The target was the PTS EIIA type-4 domain-containing protein from Bacillota.

Target sequence: MKERRTVIATHGTLAEGFRSALSIIAGADGVEAYNCYTTEDFNLQSTIDQIMKKHDPETEELFVFTDLFGGSVNNGFVKALQDYRFHLITNTSLGLLIDFHLTQPEVETLKAKLLTNEFNAVYCNDLIGSMSGIEEDL

Starting binder sequence: SRPETYAEVMARVMAIINEFFDAFVANRGDRAAIKAAAQDAIERMLDILEDFEARLTPSQPEDRENAEVVMGMFRSARERVDAQ

Here is the predicted structure of the unmutated complex.
Amino acid sequence: MKERRTVIATHGTLAEGFRSALSIIAGADGVEAYNCYTTEDFNLQSTIDQIMKKHDPETEELFVFTDLFGGSVNNGFVKALQDYRFHLITNTSLGLLIDFHLTQPEVETLKAKLLTNEFNAVYCNDLIGSMSGIEEDL
Amino acid sequence: SRPETYAEVMARVMAIINEFFDAFVANRGDRAAIKAAAQDAIERMLDILEDFEARLTPSQPEDRENAEVVMGMFRSARERVDAQ
Repeated sequence: MKERRTVIATHGTLAEGFRSALSIIAGADGVEAYNCYTTEDFNLQSTIDQIMKKHDPETEELFVFTDLFGGSVNNGFVKALQDYRFHLITNTSLGLLIDFHLTQPEVETLKAKLLTNEFNAVYCNDLIGSMSGIEEDL
Repeated sequence: SRPETYAEVMARVMAIINEFFDAFVANRGDRAAIKAAAQDAIERMLDILEDFEARLTPSQPEDRENAEVVMGMFRSARERVDAQ
């Protein structure tokens, strides 16, 4: 069974706000928050590289939640999908994060929730819903 | 009138993604209908982004980079949908 790792990355301090609220509401700990573009020397690629440095997809299931579809933070992680295996979710909300932490969904369940627009969020690895996922779940 | 901003273009793109989600729910169990809805959504979003990119000036390099990443996502999705 793989260890689950949750990363939140956003423009500004929103990521820490999400992490803090999730800790209070759901008792979550170990959630990583990255407040992008908050300093003059911030470098998105360096942040992504640091997140991925010890990531082994055979032993870890990494979930990255970003703030905005098409925004610079999310687009950096979209490019990283070419080099790394992880799950990228954007348009993140507190409701989604609470549900994700409390229910610990399998990837296919998470994809189904997002595809039916339960949280107004998007699974970036397979944007229009996996063709294999659609076939298997229907 | 003035050219659309990247944010305005992305709002139009997100509206189409939401229309697809509605179509997926409405057509559960109908693979052909879902495939057709996906193909239609992807074509419309790529048309919007390609049109936006064609009007960018050299002063908009971040907008170009962001649009190209999103178009890459949609082109990859098109390949997967068409292969079904």

All structures and binding effects described here were computed by a predictive model, not measured in the laboratory.

## Candidate 1: F24L

The starting binder served as the reference until a candidate improved on it. The first replacement, F24L, altered Phe24 in its first helix, which lay against target residues Leu115, Thr116, Ile134 and Leu138. Taken on its own, F24L was predicted to disfavor binding. Leucine reached only Leu115 and Ile134, suggesting that it covered this largely nonpolar patch less well than an aromatic ring.

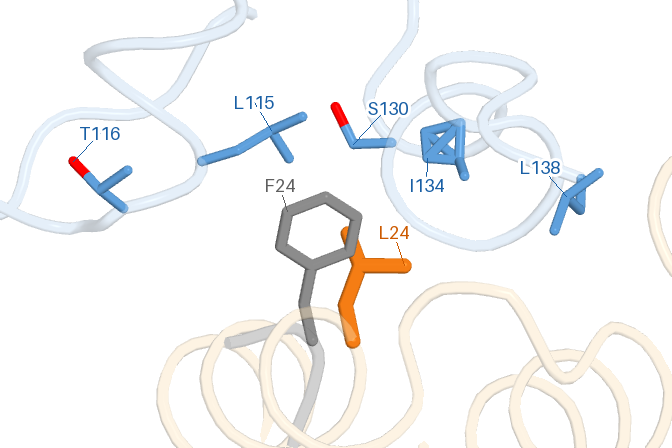
F24L near target Leu115, Thr116, Ile134 and Leu138, with the old side chain in gray, the new one in orange and target residues in blue. Each close-up shows one of several predicted models, with close polar atoms joined by dashes; some don't hold up in repeat predictions, and the text doesn't count them.

## Candidate 2: N66P

N66P replaced Asn66 in the binder's third helix, a hydrogen-bond partner of target Asn75. The binder bearing it was predicted to stick far worse than the reference. Proline only grazed Asn75, and binder Met10 lost contact with target Phe69. Beyond removing the hydrogen bond, proline probably strained the helix, since it lacks a backbone NH.

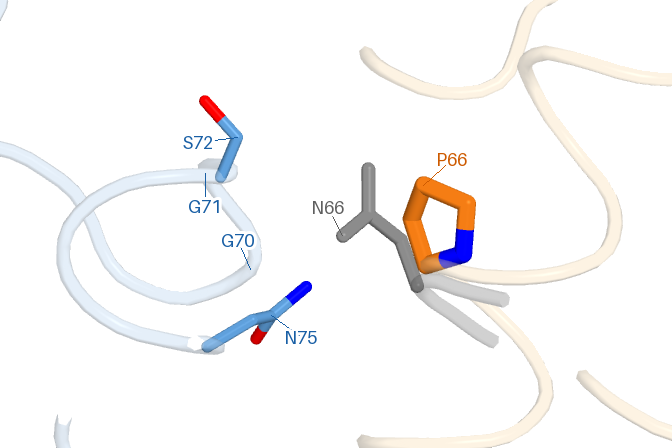
N66P beside target Ser72 and Asn75.

## Candidate 3: M45L

Met45, in the binder's second helix, only brushed target Ile128. M45L yielded a binder expected to grip much less firmly than the reference. Leucine contacted target Leu127 and Met131, but the binder settled differently: its Tyr6 left target Gly70 for neighboring sites, and its Met14 lost target Phe69. The branched side chain may have disturbed the fit of the helices.

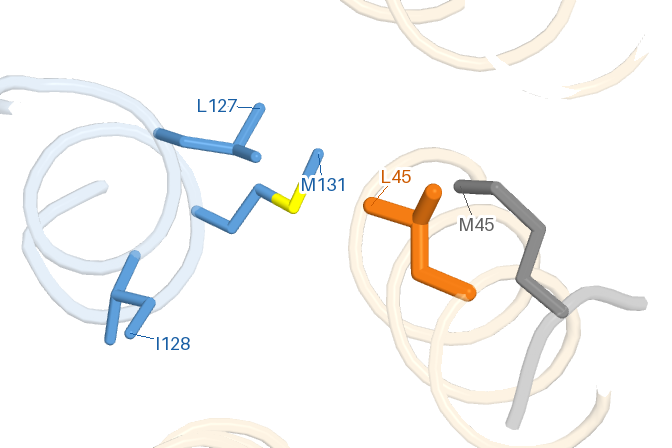
M45L with target Leu127, Ile128 and Met131.

## Candidate 4: N66Y

N66Y put an aromatic ring in place of the binder asparagine that hydrogen-bonded to target Asn75. With it applied, predicted binding was reduced. Tyrosine rested against target Ser72 without forming that bond. The loss was shared with proline, which suggested that the small polar amide was valuable here.

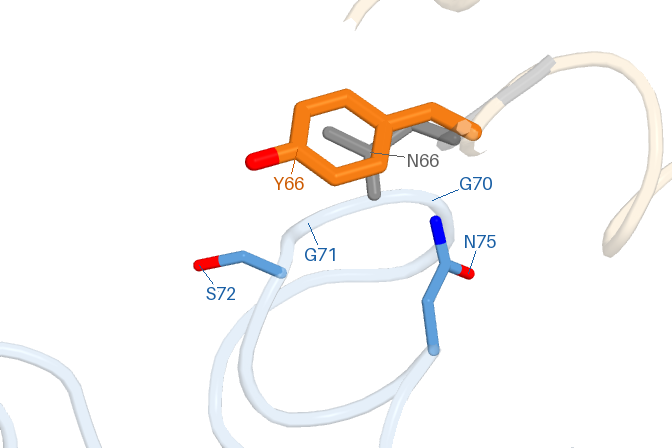
N66Y near target Gly70, Gly71, Ser72 and Asn75.

## Candidate 5: M10H

M10H changed Met10, a residue of the binder's first helix that leaned on target Phe69. Taken on its own, it appeared in the model to disfavor binding strongly. Histidine formed hydrogen bonds to target Asn91 and the Asn120 backbone, while the binder moved, separating its Tyr6 from target Gly70 and its Met14 from target Phe69. A rigid, polar ring was probably a poor substitute for a flexible, nonpolar chain.

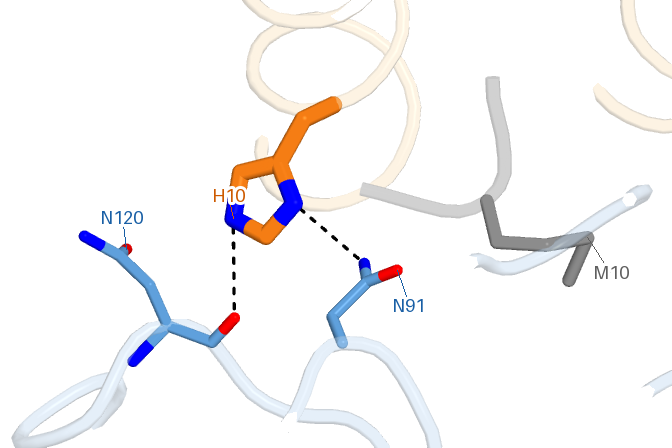
M10H near target Asn91 and Asn120, with the old binder superimposed on the new pose.

## Candidate 6: R28S

Arg28, in the loop after the binder's first helix, touched Leu138 at the target's C-terminus. The binder bearing R28S was predicted to stick about as well as the reference, which was retained. Serine made no lasting contact with the target, so the arginine's peripheral contact seemed to contribute little.

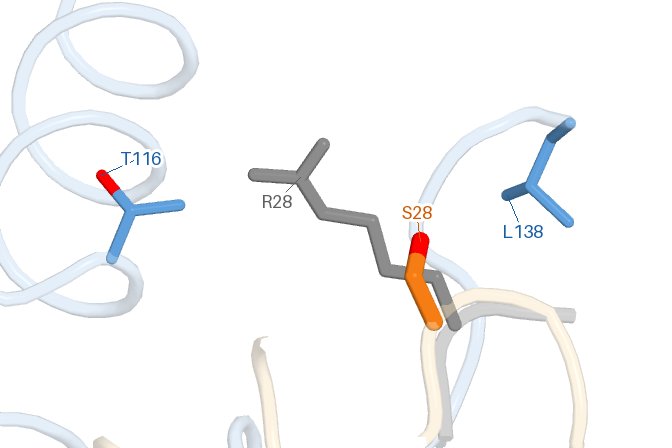
R28S with target Thr116 and Leu138.

## Candidate 7: R28D

R28D reversed the charge of the same binder residue, Arg28, next to target Leu138. It yielded a binder expected to grip about as firmly as the reference, and was not kept. Aspartate, like serine, had no persistent target partner. Neither length nor charge seemed to matter much here.

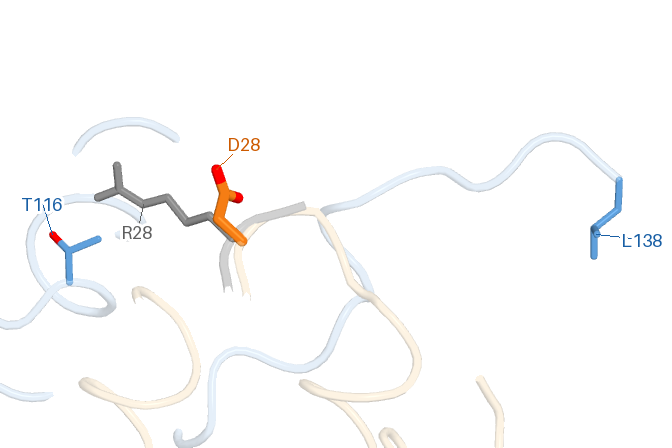
R28D with target Thr116 and Leu138.

## Candidate 8: M10Y

M10Y introduced tyrosine where binder Met10 met target Phe69. With it applied, modelled binding was greatly reduced. Tyrosine contacted target Leu68, Phe69 and Gly70 and hydrogen-bonded to the backbone of the latter two, but binder Asn18 lost its hydrogen bond to target Asn117. As with histidine, new bonds apparently could not compensate for fitting a stiff ring into methionine's place.

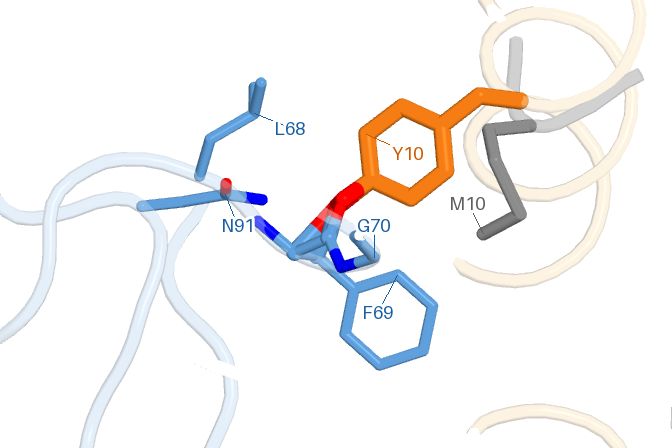
M10Y beside target Leu68, Phe69 and Gly70.

## Candidate 9: R31Y

R31Y altered Arg31 in the binder's second helix, which had no stable contact with the target. Taken on its own, it was predicted to be roughly binding-neutral and was not carried forward. Tyrosine reached target Met131, and the backbone of binder Asn66 gained a hydrogen bond to target Asn75. The added ring probably sat too near the edge of the interface to matter.

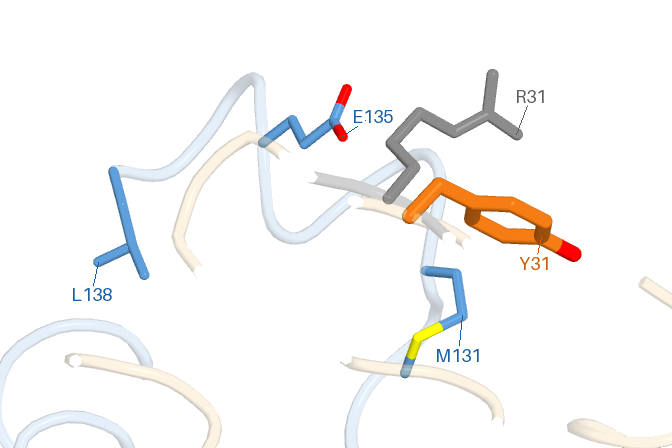
R31Y near target Met131, Glu135 and Leu138.

## Candidate 10: M73Y

Met73, in the binder's third helix, nestled among target Phe69, Val78, Cys124 and Leu127. The binder bearing M73Y was predicted to stick worse than the reference. Tyrosine kept those partners and added hydrogen bonds to the backbone of Cys124 and Leu127, but binder Phe74 lost its contact with Leu127. This hydrophobic site probably accommodated pliable methionine more easily than a bulky ring.

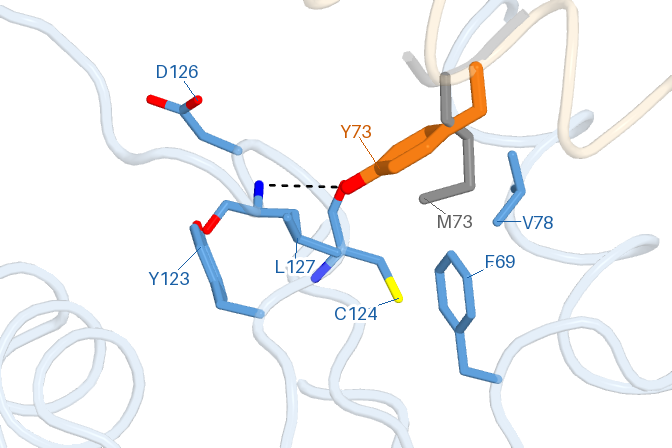
M73Y among target Phe69, Val78, Cys124 and Leu127.

## Candidate 11: V69L

V69L lengthened Val69 in the binder's third helix, where it rested against target Asn75, Val78 and Lys79. It yielded a binder expected to grip far less firmly than the reference. Leucine had the same partners, but binder Met73 lost target Cys124 and Leu127, and binder Asn18 lost its hydrogen bond to target Asn117. The extra bulk may have wedged the surfaces apart.

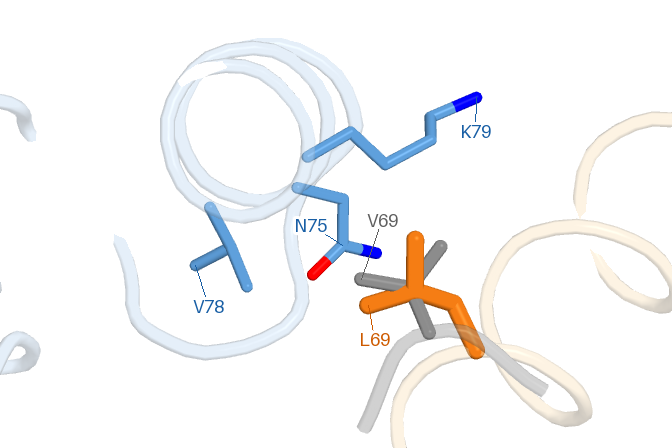
V69L against target Asn75, Val78 and Lys79.

## Candidate 12: F24Y

F24Y added a hydroxyl group to binder Phe24, the ring facing target Leu115, Thr116, Ile134 and Leu138. With it applied, predicted binding was enhanced, and this candidate became the reference. Tyrosine retained only the Leu115 contact, while binder Val81 took over from binder Ile42 against target Ile128. These contacts did not readily explain the gain, although the hydroxyl may have suited a partly exposed site.

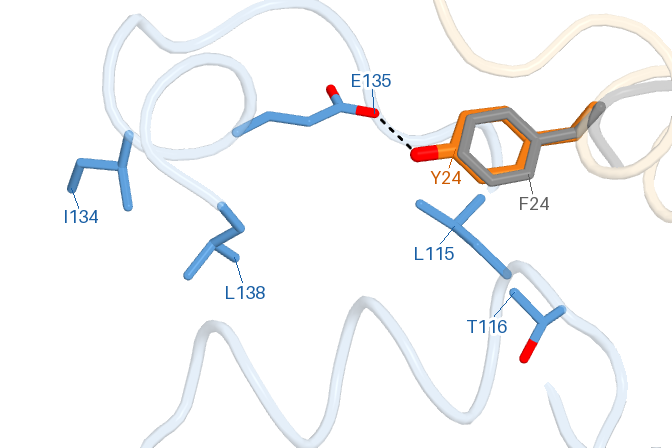
F24Y with target Leu115, Thr116, Ile134 and Leu138.

## Candidate 13: R80Y

In the new reference, Arg80 of the binder's third helix formed a salt bridge with target Asp126 and a hydrogen bond to target Ser130. Taken on its own, R80Y was computed to disfavor binding. Tyrosine lay against target Ile128 and Ser132 instead, and the binder was repositioned, parting its Phe20 from target Ile128 and its Met73 from target Cys124. That rearrangement may have cost more than the arginine's lost bonds.

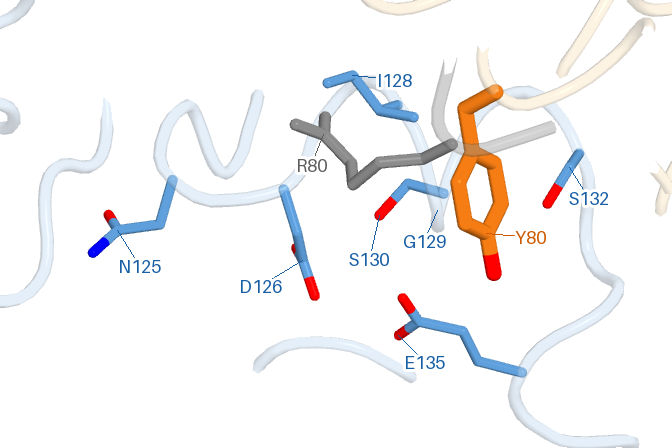
R80Y near target Asp126, Ile128, Ser130 and Ser132.

## Candidate 14: Y24I

Y24I exchanged binder Tyr24, which touched target Leu115, for a branched aliphatic residue. The binder bearing it was predicted to stick worse than the reference. Isoleucine also touched Leu115, so the contacts offered little explanation. Together with the leucine result, however, the outcome suggested a preference for an aromatic ring at this position.

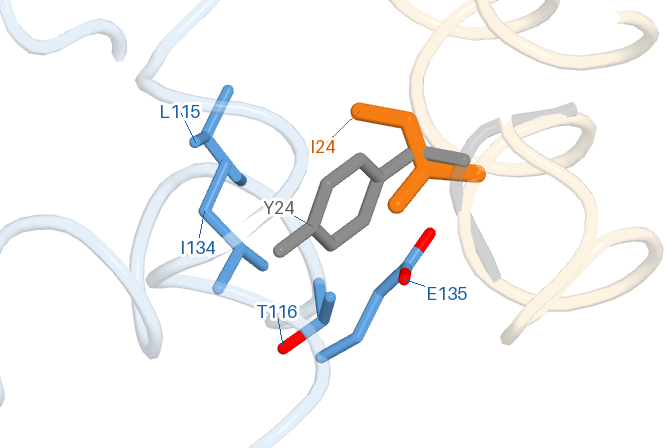
Y24I with target Leu115, Thr116 and Ile134.

## Candidate 15: V69L

V69L was next made in the Tyr24 background, where binder Val69 still met target Asn75, Val78 and Lys79. It yielded a binder expected to grip much less firmly than the reference. Leucine again kept the local contacts while binder Asn18 lost its hydrogen bond to target Asn117, and this time binder Val81 also left target Ile128. The recurrence supported the inference that the site had little room beyond valine.

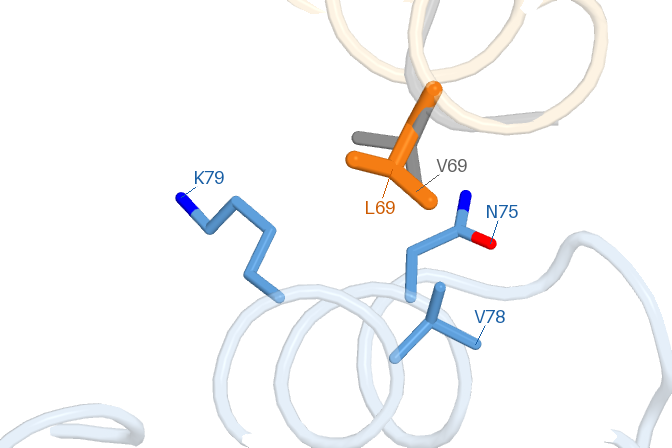
V69L beside target Asn75, Val78 and Lys79.

## Candidate 16: F21K

F21K placed a positive charge in the binder's first helix, where Phe21 lay against target Leu115 and Asn117. With it applied, modelled binding was enhanced, and the candidate became the reference, carrying F24Y + F21K. Lysine ran along target Leu115, Thr116 and Asn117 and hydrogen-bonded to the backbone of target Leu114 and Ala121. Asn117 now bonded to binder Asp22 and to the backbone of binder Asn18 instead of its side chain. Lysine probably suited this loop because its hydrocarbon stem preserved packing while its amino group satisfied backbone carbonyls.

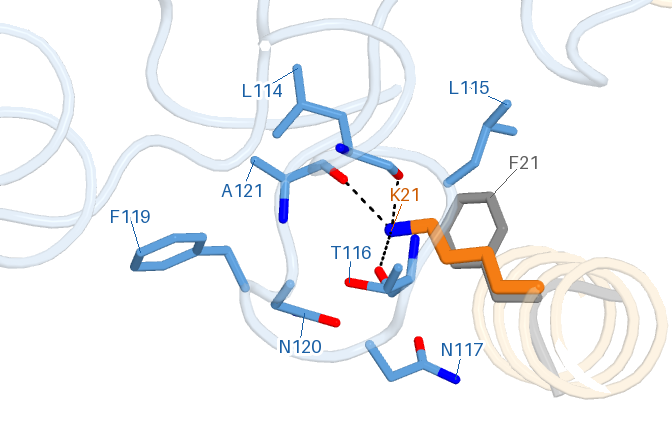
F21K among target Leu114, Leu115, Thr116, Asn117 and Ala121.

## Candidate 17: V70F

V70F enlarged Val70 in the binder's third helix, a neighbor of target Phe69. Taken on its own, it was predicted to disfavor binding. Phenylalanine additionally reached target Val78 and Leu127, but binder Tyr6 traded its hydrogen bond to the target Gly70 backbone for one to target Asn75. The ring probably crowded an already filled region.

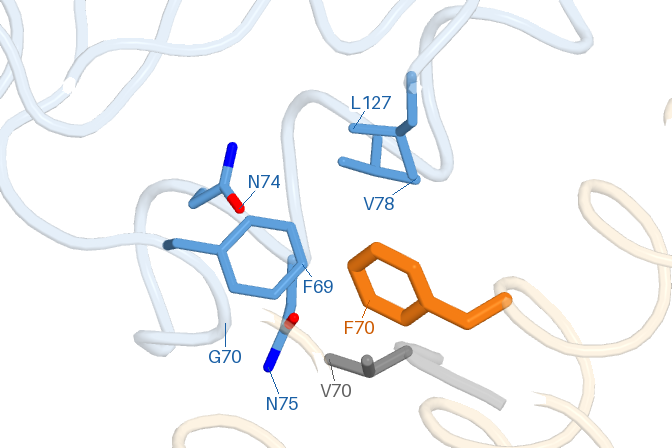
V70F with target Phe69, Gly70, Val78 and Leu127.

## Candidate 18: K21E

K21E reversed the charge of binder Lys21, which bonded to the backbone of target Leu114 and Ala121 and lay along Leu115, Thr116 and Asn117. The binder bearing it was predicted to stick far worse than the reference. Glutamate touched only Leu115, and the backbone bond from binder Asn18 to target Asn117 disappeared. A carboxylate cannot donate hydrogen bonds and was probably repelled by the carbonyls that had favored lysine.

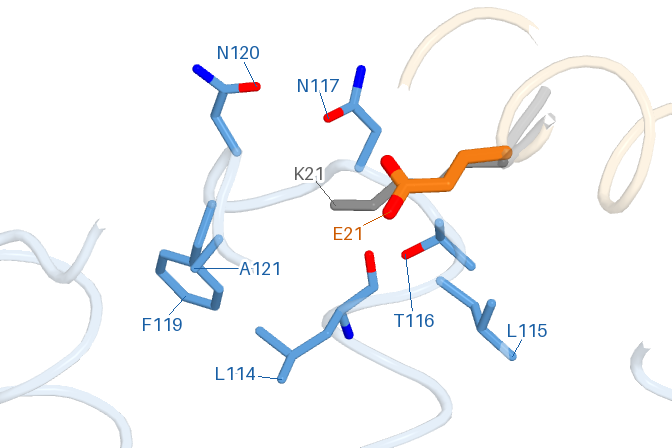
K21E near target Leu114, Leu115, Asn117 and Ala121.

## Candidate 19: R80I

R80I replaced binder Arg80, which in this reference rested against target Met131 without its earlier salt bridge. It yielded a binder expected to grip about as firmly as the reference, and was not adopted. Isoleucine made only glancing contact with target Ser130. Arginine therefore seemed dispensable here, consistent with the tyrosine's penalty having arisen from repositioning the binder.

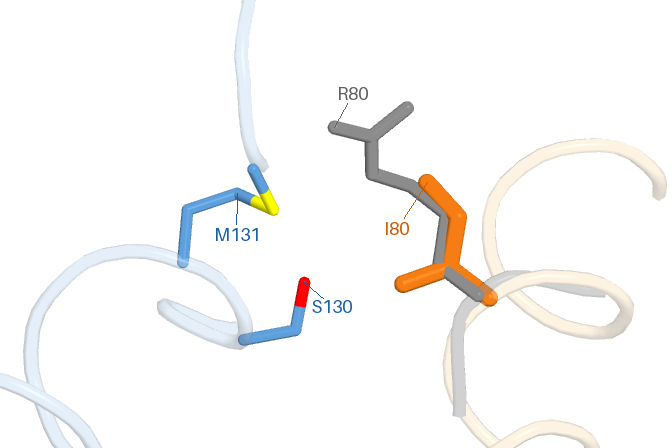
R80I with target Ser130 and Met131.

## The final design and the target's preferences

The best design overall was candidate 16, which carried F21K + F24Y. It was predicted to bind better than the starting binder, and its interface was modelled with confidence.

Final binder sequence: SRPETYAEVMARVMAIINEFKDAYVANRGDRAAIKAAAQDAIERMLDILEDFEARLTPSQPEDRENAEVVMGMFRSARERVDAQ

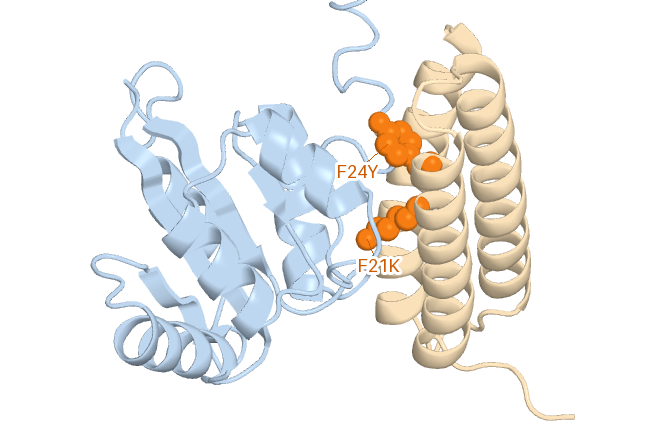
The final complex, with the target in pale blue, the binder in pale orange and the side chains that differ from the start as orange spheres.

The predictions favored a closely fitted hydrophobic center. Binder Met10, Met14, Ile17, Val70, Met73 and Phe74 surrounded target Phe69, with Met73 also reaching target Val78, Cys124 and Leu127. Among the residues tried, flexible methionine was preferred at binder positions 10 and 73, and compact valine at 69 and 70. Methionine was also preferred to leucine at 45, despite its slight contact with the target.

Around this center, the predictions favored specific polar partners. Binder position 21 did best with lysine, a long, positively charged donor for the backbone of target Leu114 and Ala121. Position 24 did best with an aromatic ring against target Leu115, preferably tyrosine, and position 66 with an asparagine bonded to target Asn75. The final model also retained the hydrogen bond from binder Tyr6 to target Gly70 and the salt bridge from binder Glu65 to target Lys79, although neither binder residue was varied. Binder positions 28 and 31 tolerated the replacements tried, while 80 tolerated isoleucine but not tyrosine.

The binder features that the predictions argued against were rings at 10, 66, 70 and 73, extra bulk at 69, proline at 66, branched aliphatic residues at 24 and negative charge at 21. Additional contacts at one position were generally not favored when they displaced the existing fit elsewhere.